An isoleucine on a strand, followed directly by a proline, is the landmark of this site on the Niemann-Pick disease type-C2 like protein from Obtectomera. The loops around it carry a mix of aromatic, polar and charged side chains.

Target sequence: MALYSSLLFAAFLGCGLAEFNVVTTRLCREVDASACTVNEVRIDPCVNSRLCHLKKGKNAKVSFDFTPQFSTTKLKTGLFGLKNGAEIPFDALYNADACTLTSCPTEAGKTQTLDFSLHIGKKLPTGNFEFKWKLWNEDNESQMCCYRTNVRLV

Starting design, a helical minibinder of 64 residues: QILLMTPEERQRLVEIAEAGDLDAFFDYVGEMQELSRSRSGSREEIEENLLFAIELLHEYFMQN

Predicted complex (target, then binder):
């Protein structure tokens, strides 16, 4: 038991820490998973991967890998806050040009990364929210990548 | 998501935002989005309503 714990902990720290900041996500209901795979989502700071605690008045770095099965030079993005049955776009990522945040054109089957620094407003109440992040081809909105993650604003 | 509000509903959302009650704001928008499923509107009208809600959220709740 002690040997097992020591070896696993050391191995996890030495190799597995490449996955710290990796957060638990769920697919969105409105997507066809065959159009895009969201491979990994990373949020910094985040200690609890199932419920990131994000500090009001600070920035959170968001980085995610995705593999679109479509090619476009017109990739759009939107971040939505979900609470109490409402889904409202965030101002900073309201129908924004994703090509400023990731490589364009996209290439079907080729994994790429989107990076964004999200500012968390000071006046938001403490509480649990769900963030939904969308990427889509402006010319064919059914070609979409989408994931949801739980956050707690502190 | 579809958001199609009457002028009276938009005014109520303004009043909720002015009161600073974020929980009520999300409750009301969620209710309006549910009602909007049975309404008809252009894409431009939907975009206008979403932008209206975003601007209120930004002005009253998301300032730095």
């Amino acid at each position: 038991m002690a040997l097992y714990s020591s070896l696993l902990f050391a191995a996890f720290l030495g190799c597995g820490l490449a996955e710290f900041n990796v957060v638990t996500t769920r697919l969105c209901r409105e997507v066809d998973a065959s159009a895009c795979t969201v491979n990994e989502v990373r949020i910094d700071p985040c200690v609890n991967s199932r419920l990131c605690h994000l500090k009001k008045g600070k920035n959170a770095k968001v980085s995610f890998d995705f593999t679109p099965q479509f090619s476009t030079t017109k990739l759009k993005t939107g971040l939505f806050g979900l609470k109490n049955g409402a889904e409202i776009p965030f101002d900073a990522l309201y129908n924004a040009d994703a090509c400023t945040l990731t490589s364009c054109p996209t290439e079907a089957g080729k994994t790429q990364t989107l990076d964004f620094s999200l500012h968390i407003g000071k006046k938001l109440p403490t509480g649990n929210f769900e963030f939904k992040w969308k990427l889509w081809n402006e010319d064919n909105e059914s070609q979409m990548c989408c994931y949801r993650t739980n956050v707690r604003l502190v | 998501q579809i958001l199609l509000m009457t002028p009276e509903e938009r005014q109520r959302l303004v009043e909720i935002a002015e009161a600073g009650d974020l929980d009520a704001f999300f409750d009301y928008v969620g209710e309006m989005q549910e009602l909007s499923r049975s309404r008809s509107g252009s894409r431009e009208e939907i975009e206008e309503n979403l932008l209206f809600a975003i601007e209120l959220l930004h002005e009253y709740f998301m300032q730095n």

All structures and effects of replacements here are inferred from computer predictions, not measured. Each round is compared with the parent sequence, meaning the best design up to that point.

## Round 1: E55R

Summary for E55R: a predicted improvement. The starting design cannot be placed reliably on the target, and the new R55, on binder helix 3, holds no consistent contact. Reversing the charge may suit the target's electrostatics, but the contacts offer no explanation. E55R is carried forward.

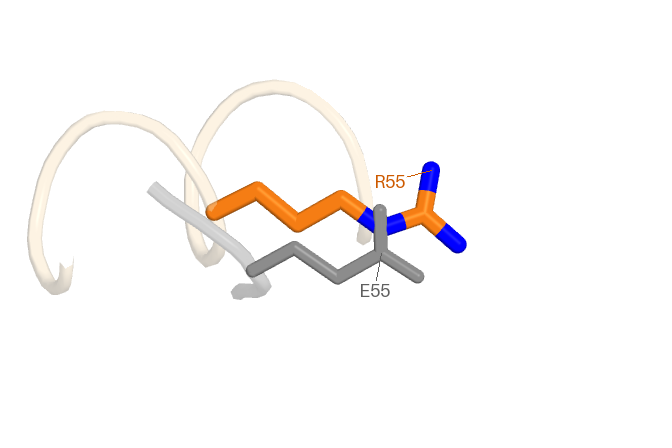
E55R, with the old side chain gray and the new one orange; target residues, blue in close-ups, are too distant to appear. Dashes in these pictures mark polar contacts in a single prediction; the text counts only contacts that most of the models share.

## Round 2: N64D

Predicted affinity class for N64D: essentially unaltered. N64, the binder's last residue, has no stable partner, and D64 only grazes target H119 and K123. Binder D27 also comes to rest against target N84, without evident benefit. The parent sequence keeps N64.

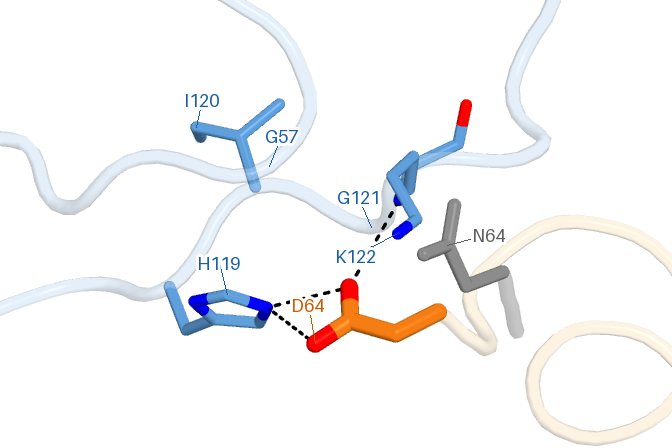
N64D, with the old binder laid onto the new pose, beside target G57 and H119 through K122.

## Round 3: I54G

Introducing I54G into helix 3 raises the binder's predicted affinity. I54 presses against target I88 and P89, whereas glycine only skims these and D91. On helix 2, binder L22, F25 and D27 now meet target F129, I88 and N84, respectively, while binder F26 leaves target N84 and binder E47 leaves target Y94.

Glycine usually destabilizes a helix, so the likely benefit is room for the binder to settle against the target strand. I54G is kept.

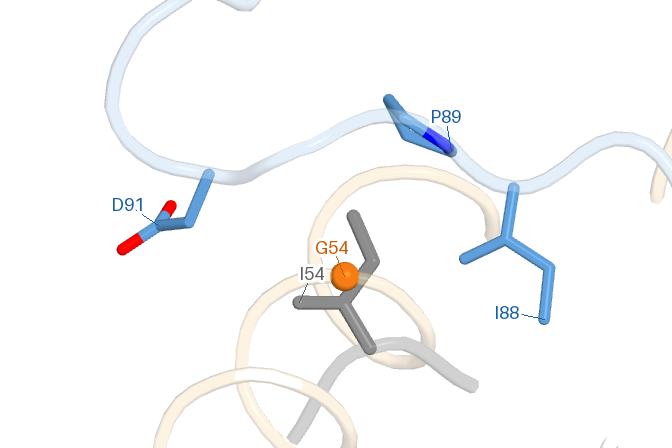
I54G next to target I88, P89 and D91.

## Round 4: A53L

Summary for A53L: a large predicted setback. A53, on helix 3, just brushes target I88, and with leucine there the binder has no reliable placement at all. A light contact need not mean spare room: the larger side chain probably crowds the interface or the binder's own helices. A53 stays.

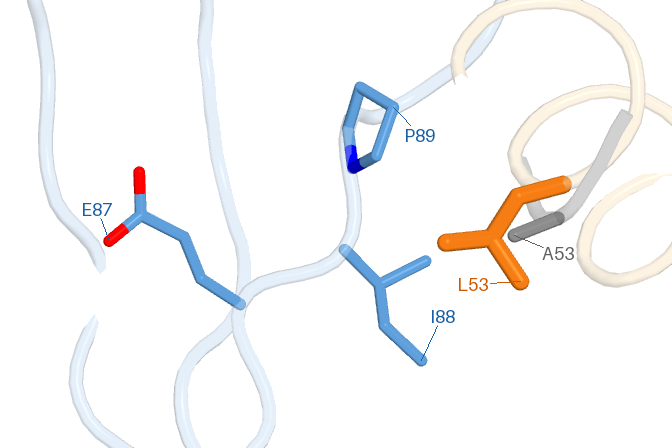
A53L near target E87, I88 and P89.

## Round 5: L51R

Predicted affinity class for L51R: improved. Both side chains reach from helix 3 to lie against target Y94, so the contacts alone do not explain the gain. Arginine's long stem can stand in for leucine, and its charge may suit nearby target D91. L51R joins the parent sequence.

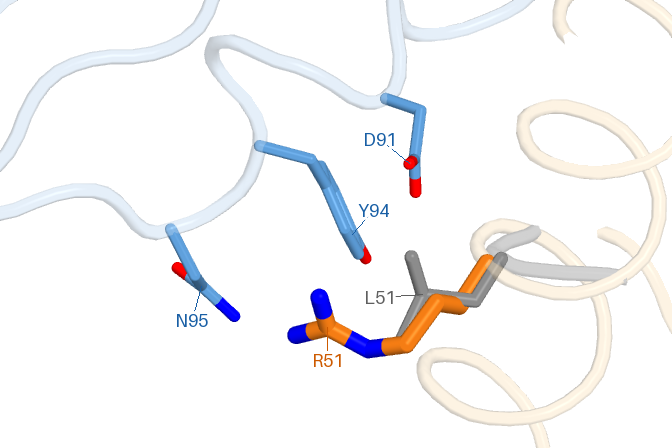
L51R with target D91, Y94 and N95.

## Round 6: F26V

Introducing F26V into helix 2 sharply lowers predicted affinity. The phenylalanine ring spans target K83, I88 and F129, but valine reaches only K83. Binder L22 also loses target F129, and binder D27 loses its packing and hydrogen bond with target N84. Valine seems too short to fill this largely hydrophobic patch, and F26 remains.

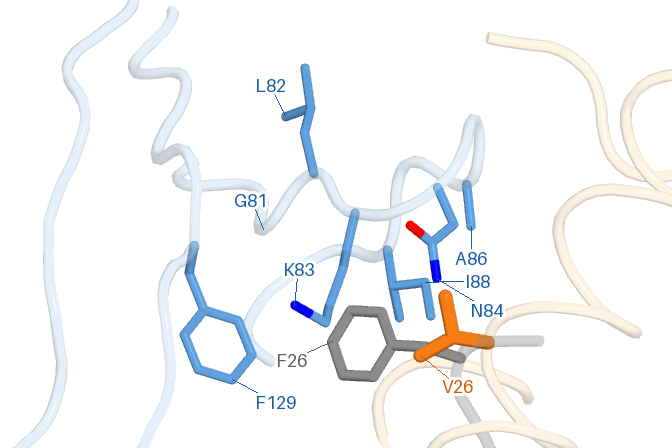
F26V among target residues including K83, N84, I88 and F129.

## Round 7: Y60V

Summary for Y60V: a neutral change in the prediction. Either side chain at this helix 3 position makes only glancing contact with target K123, suggesting that the ring contributes little. Around target Y94, binder E47 gains a backbone hydrogen bond and binder L50 loses its packing. The replacement is not kept.

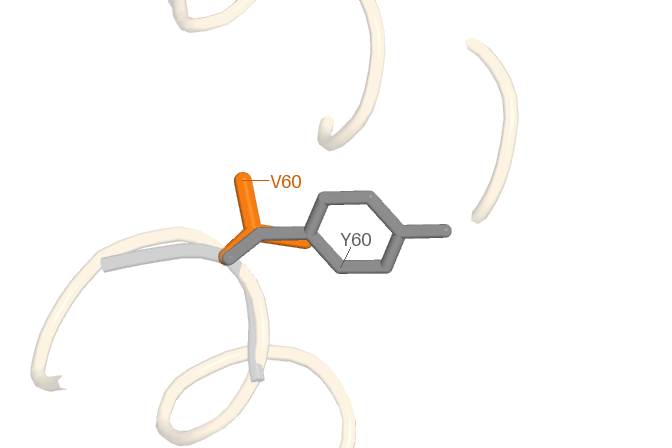
Y60V, with no target residue near enough to draw.

## Round 8: H58F

Predicted affinity class for H58F: compromised. H58, on helix 3, sits against target D91, which phenylalanine hardly reaches. A nonpolar ring is plausibly a poorer neighbor for a carboxylate than polar histidine. H58 is retained.

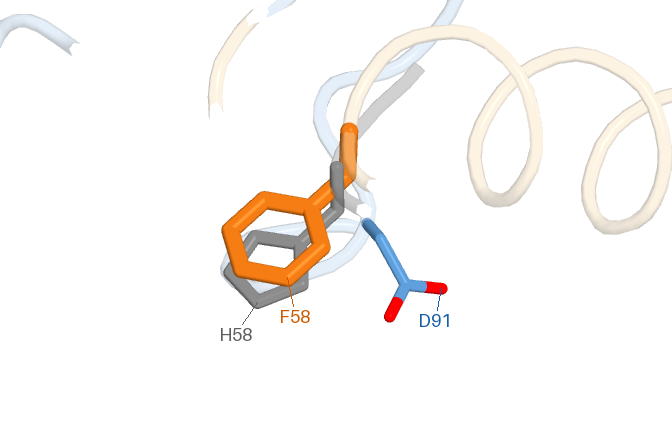
H58F beside target D91.

## Round 9: F26Y

Introducing F26Y greatly lowers the binder's predicted affinity. Tyrosine still meets target K83, I88 and F129, but binder L57 comes away from target I88. The added hydroxyl may be costly to bury, or may nudge the helices out of place. Together with the valine result, this suggests a close fit for F26, which stays.

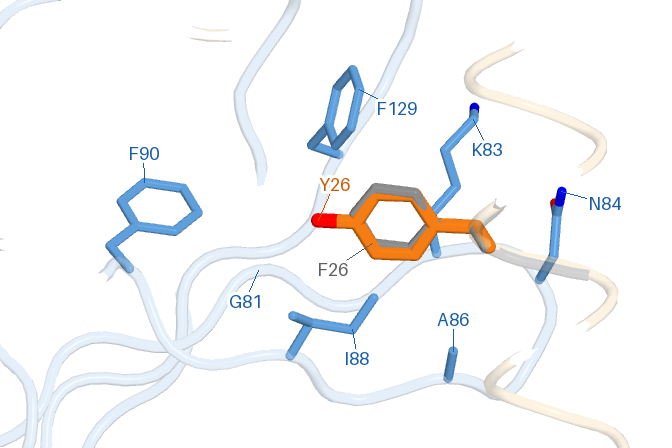
F26Y among target residues including K83, I88, F90 and F129.

## Round 10: N64D

Summary for N64D, now alongside I54G and L51R: a predicted improvement. In this parent sequence, N64 already touches target K122 and makes a backbone hydrogen bond to target H119. D64 packs against both, with hydrogen bonds to H119 and the backbone of K122.

An acid suits this lysine-bearing stretch. The same replacement is neutral in round 2, so it probably helps only once the binder's end lies within reach. N64D is carried forward.

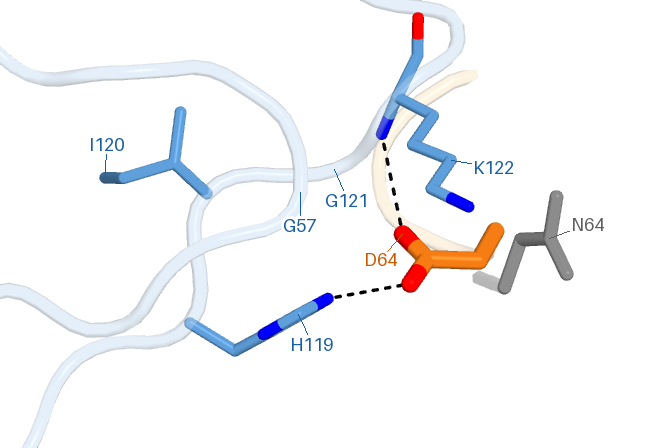
N64D beside target G57 and H119 through K122.

## Round 11: D64A

Predicted affinity class for D64A: compromised. Alanine gives up the hydrogen bonds to target H119 and K122, keeping only a faint touch on H119. Binder F26 picks up contact with target F129, apparently too little to offset losing a polar anchor. D64 stays.

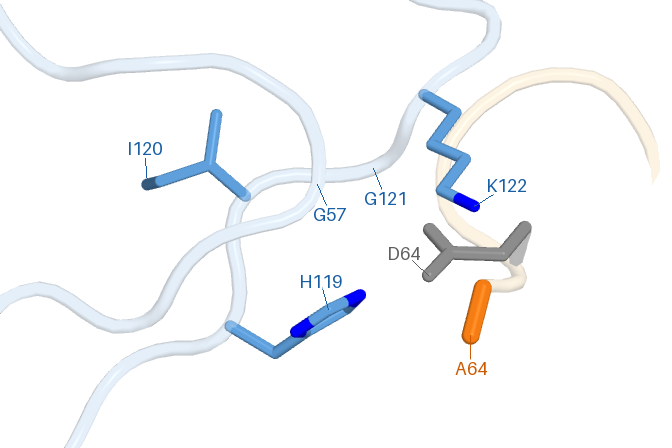
D64A beside target G57 and H119 through K122.

## Round 12: L22S

Introducing L22S into helix 2 raises predicted affinity. Leucine lies against target P125 and F129, while serine sits against L124 and P125 and hydrogen bonds to the backbone of target K123. Binder F26 gains target P125 and F129 but loses A86, binder F61 gains target K123, and the salt bridge from binder D23 to target K83 disappears.

A small polar side chain appears to match the loop's backbone while leaving room for F26. L22S is kept.

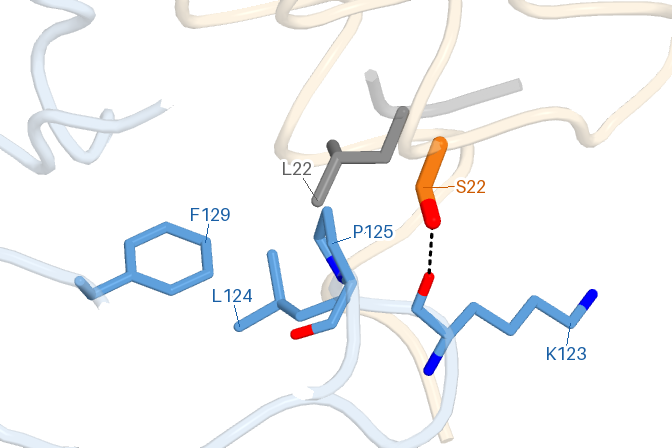
L22S with target K123, L124, P125 and F129.

## Round 13: H58R

Summary for H58R: a neutral predicted change. Arginine preserves histidine's packing against target D91 and adds a salt bridge, but binder R55 loses its own bridge to that residue. The charge pairing seems merely to change hands, and the parent sequence keeps H58.

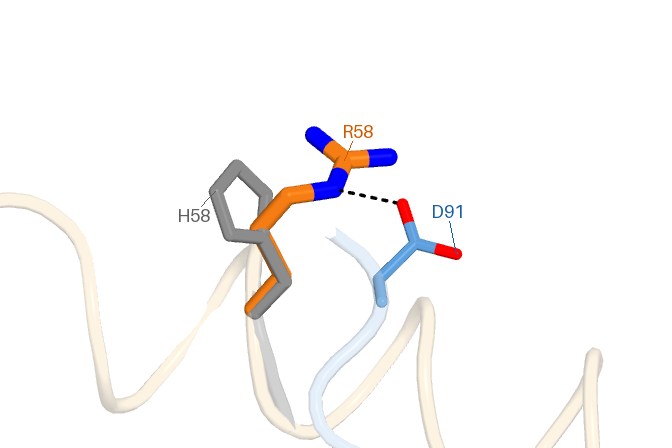
H58R beside target D91.

## Round 14: D23E

Predicted affinity class for D23E: effectively unaltered. D23, on helix 2, lightly touches target K83, N84 and P125. The longer glutamate hydrogen bonds to N84 and leans on P125, gains perhaps offset by the cost of ordering a more flexible side chain. D23 remains.

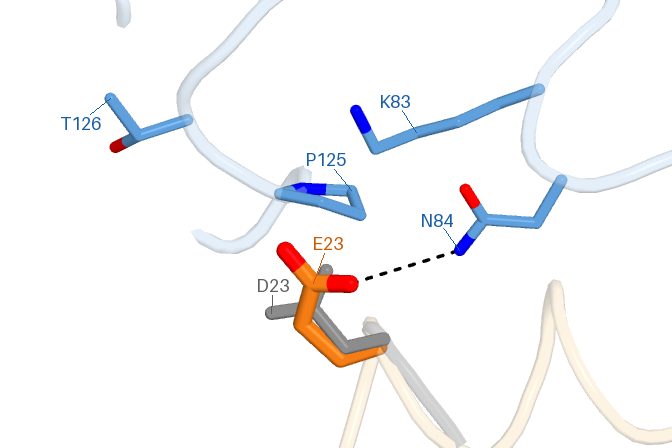
D23E near target K83, N84, P125 and T126.

## Round 15: R55K

Introducing R55K keeps predicted affinity about the same. Both side chains form a salt bridge with target D91, so positive charge probably matters more here than the group that carries it. R55 is retained.

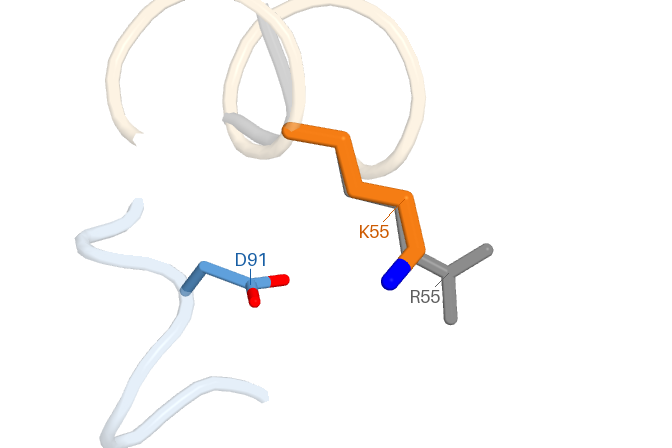
R55K beside target D91.

## Round 16: L50Q

Summary for L50Q: computed to be neutral. L50, on helix 3, rests on target P89. Glutamine loosens that contact, while binder F26 picks up target A86. The position seems to tolerate a polar side chain, but the replacement is not adopted.

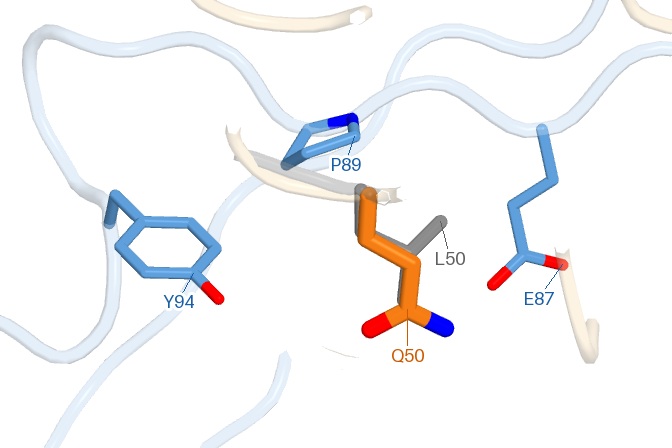
L50Q near target E87, P89 and Y94.

## What the predictions favor

The best design carries L22S, L51R, I54G, E55R and N64D. It ranks far above the start, and its interface is predicted with confidence.

Final sequence: QILLMTPEERQRLVEIAEAGDSDAFFDYVGEMQELSRSRSGSREEIEENLRFAGRLLHEYFMQD

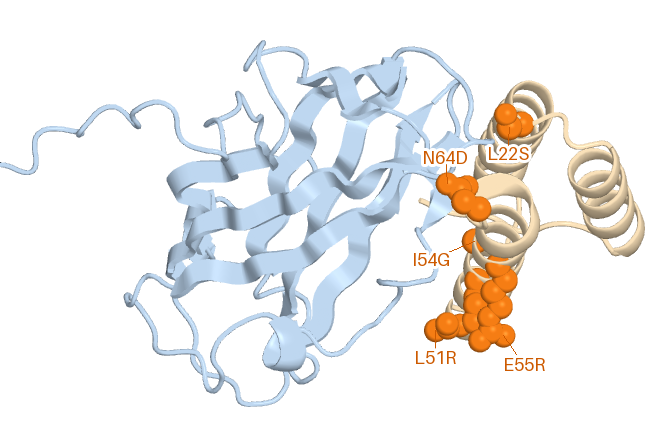
The final complex, with the target pale blue, the binder pale orange and side chains that differ from the start as orange spheres.

The predictions favor a closely fitted hydrophobic center, with binder F25, F26, V29 and L57 gathered around target I88. Of these, only position 26 is varied, and it strongly prefers phenylalanine to valine or tyrosine. Small residues do best alongside, with alanine at binder position 53 and glycine at 54.

Around that center, they favor polar side chains on the binder: a positive charge at 55 and histidine or arginine at 58 for target D91, arginine at 51 against target Y94, serine at 22 for the backbone of target K123, and aspartate at 64 for target H119 and K122. Binder positions 23, 50 and 60 tolerate the replacements tried. For predicted affinity, avoid extra bulk at 53 and 54, a shorter or hydroxylated side chain at 26, a nonpolar ring at 58, and loss of hydrogen bonding at 64.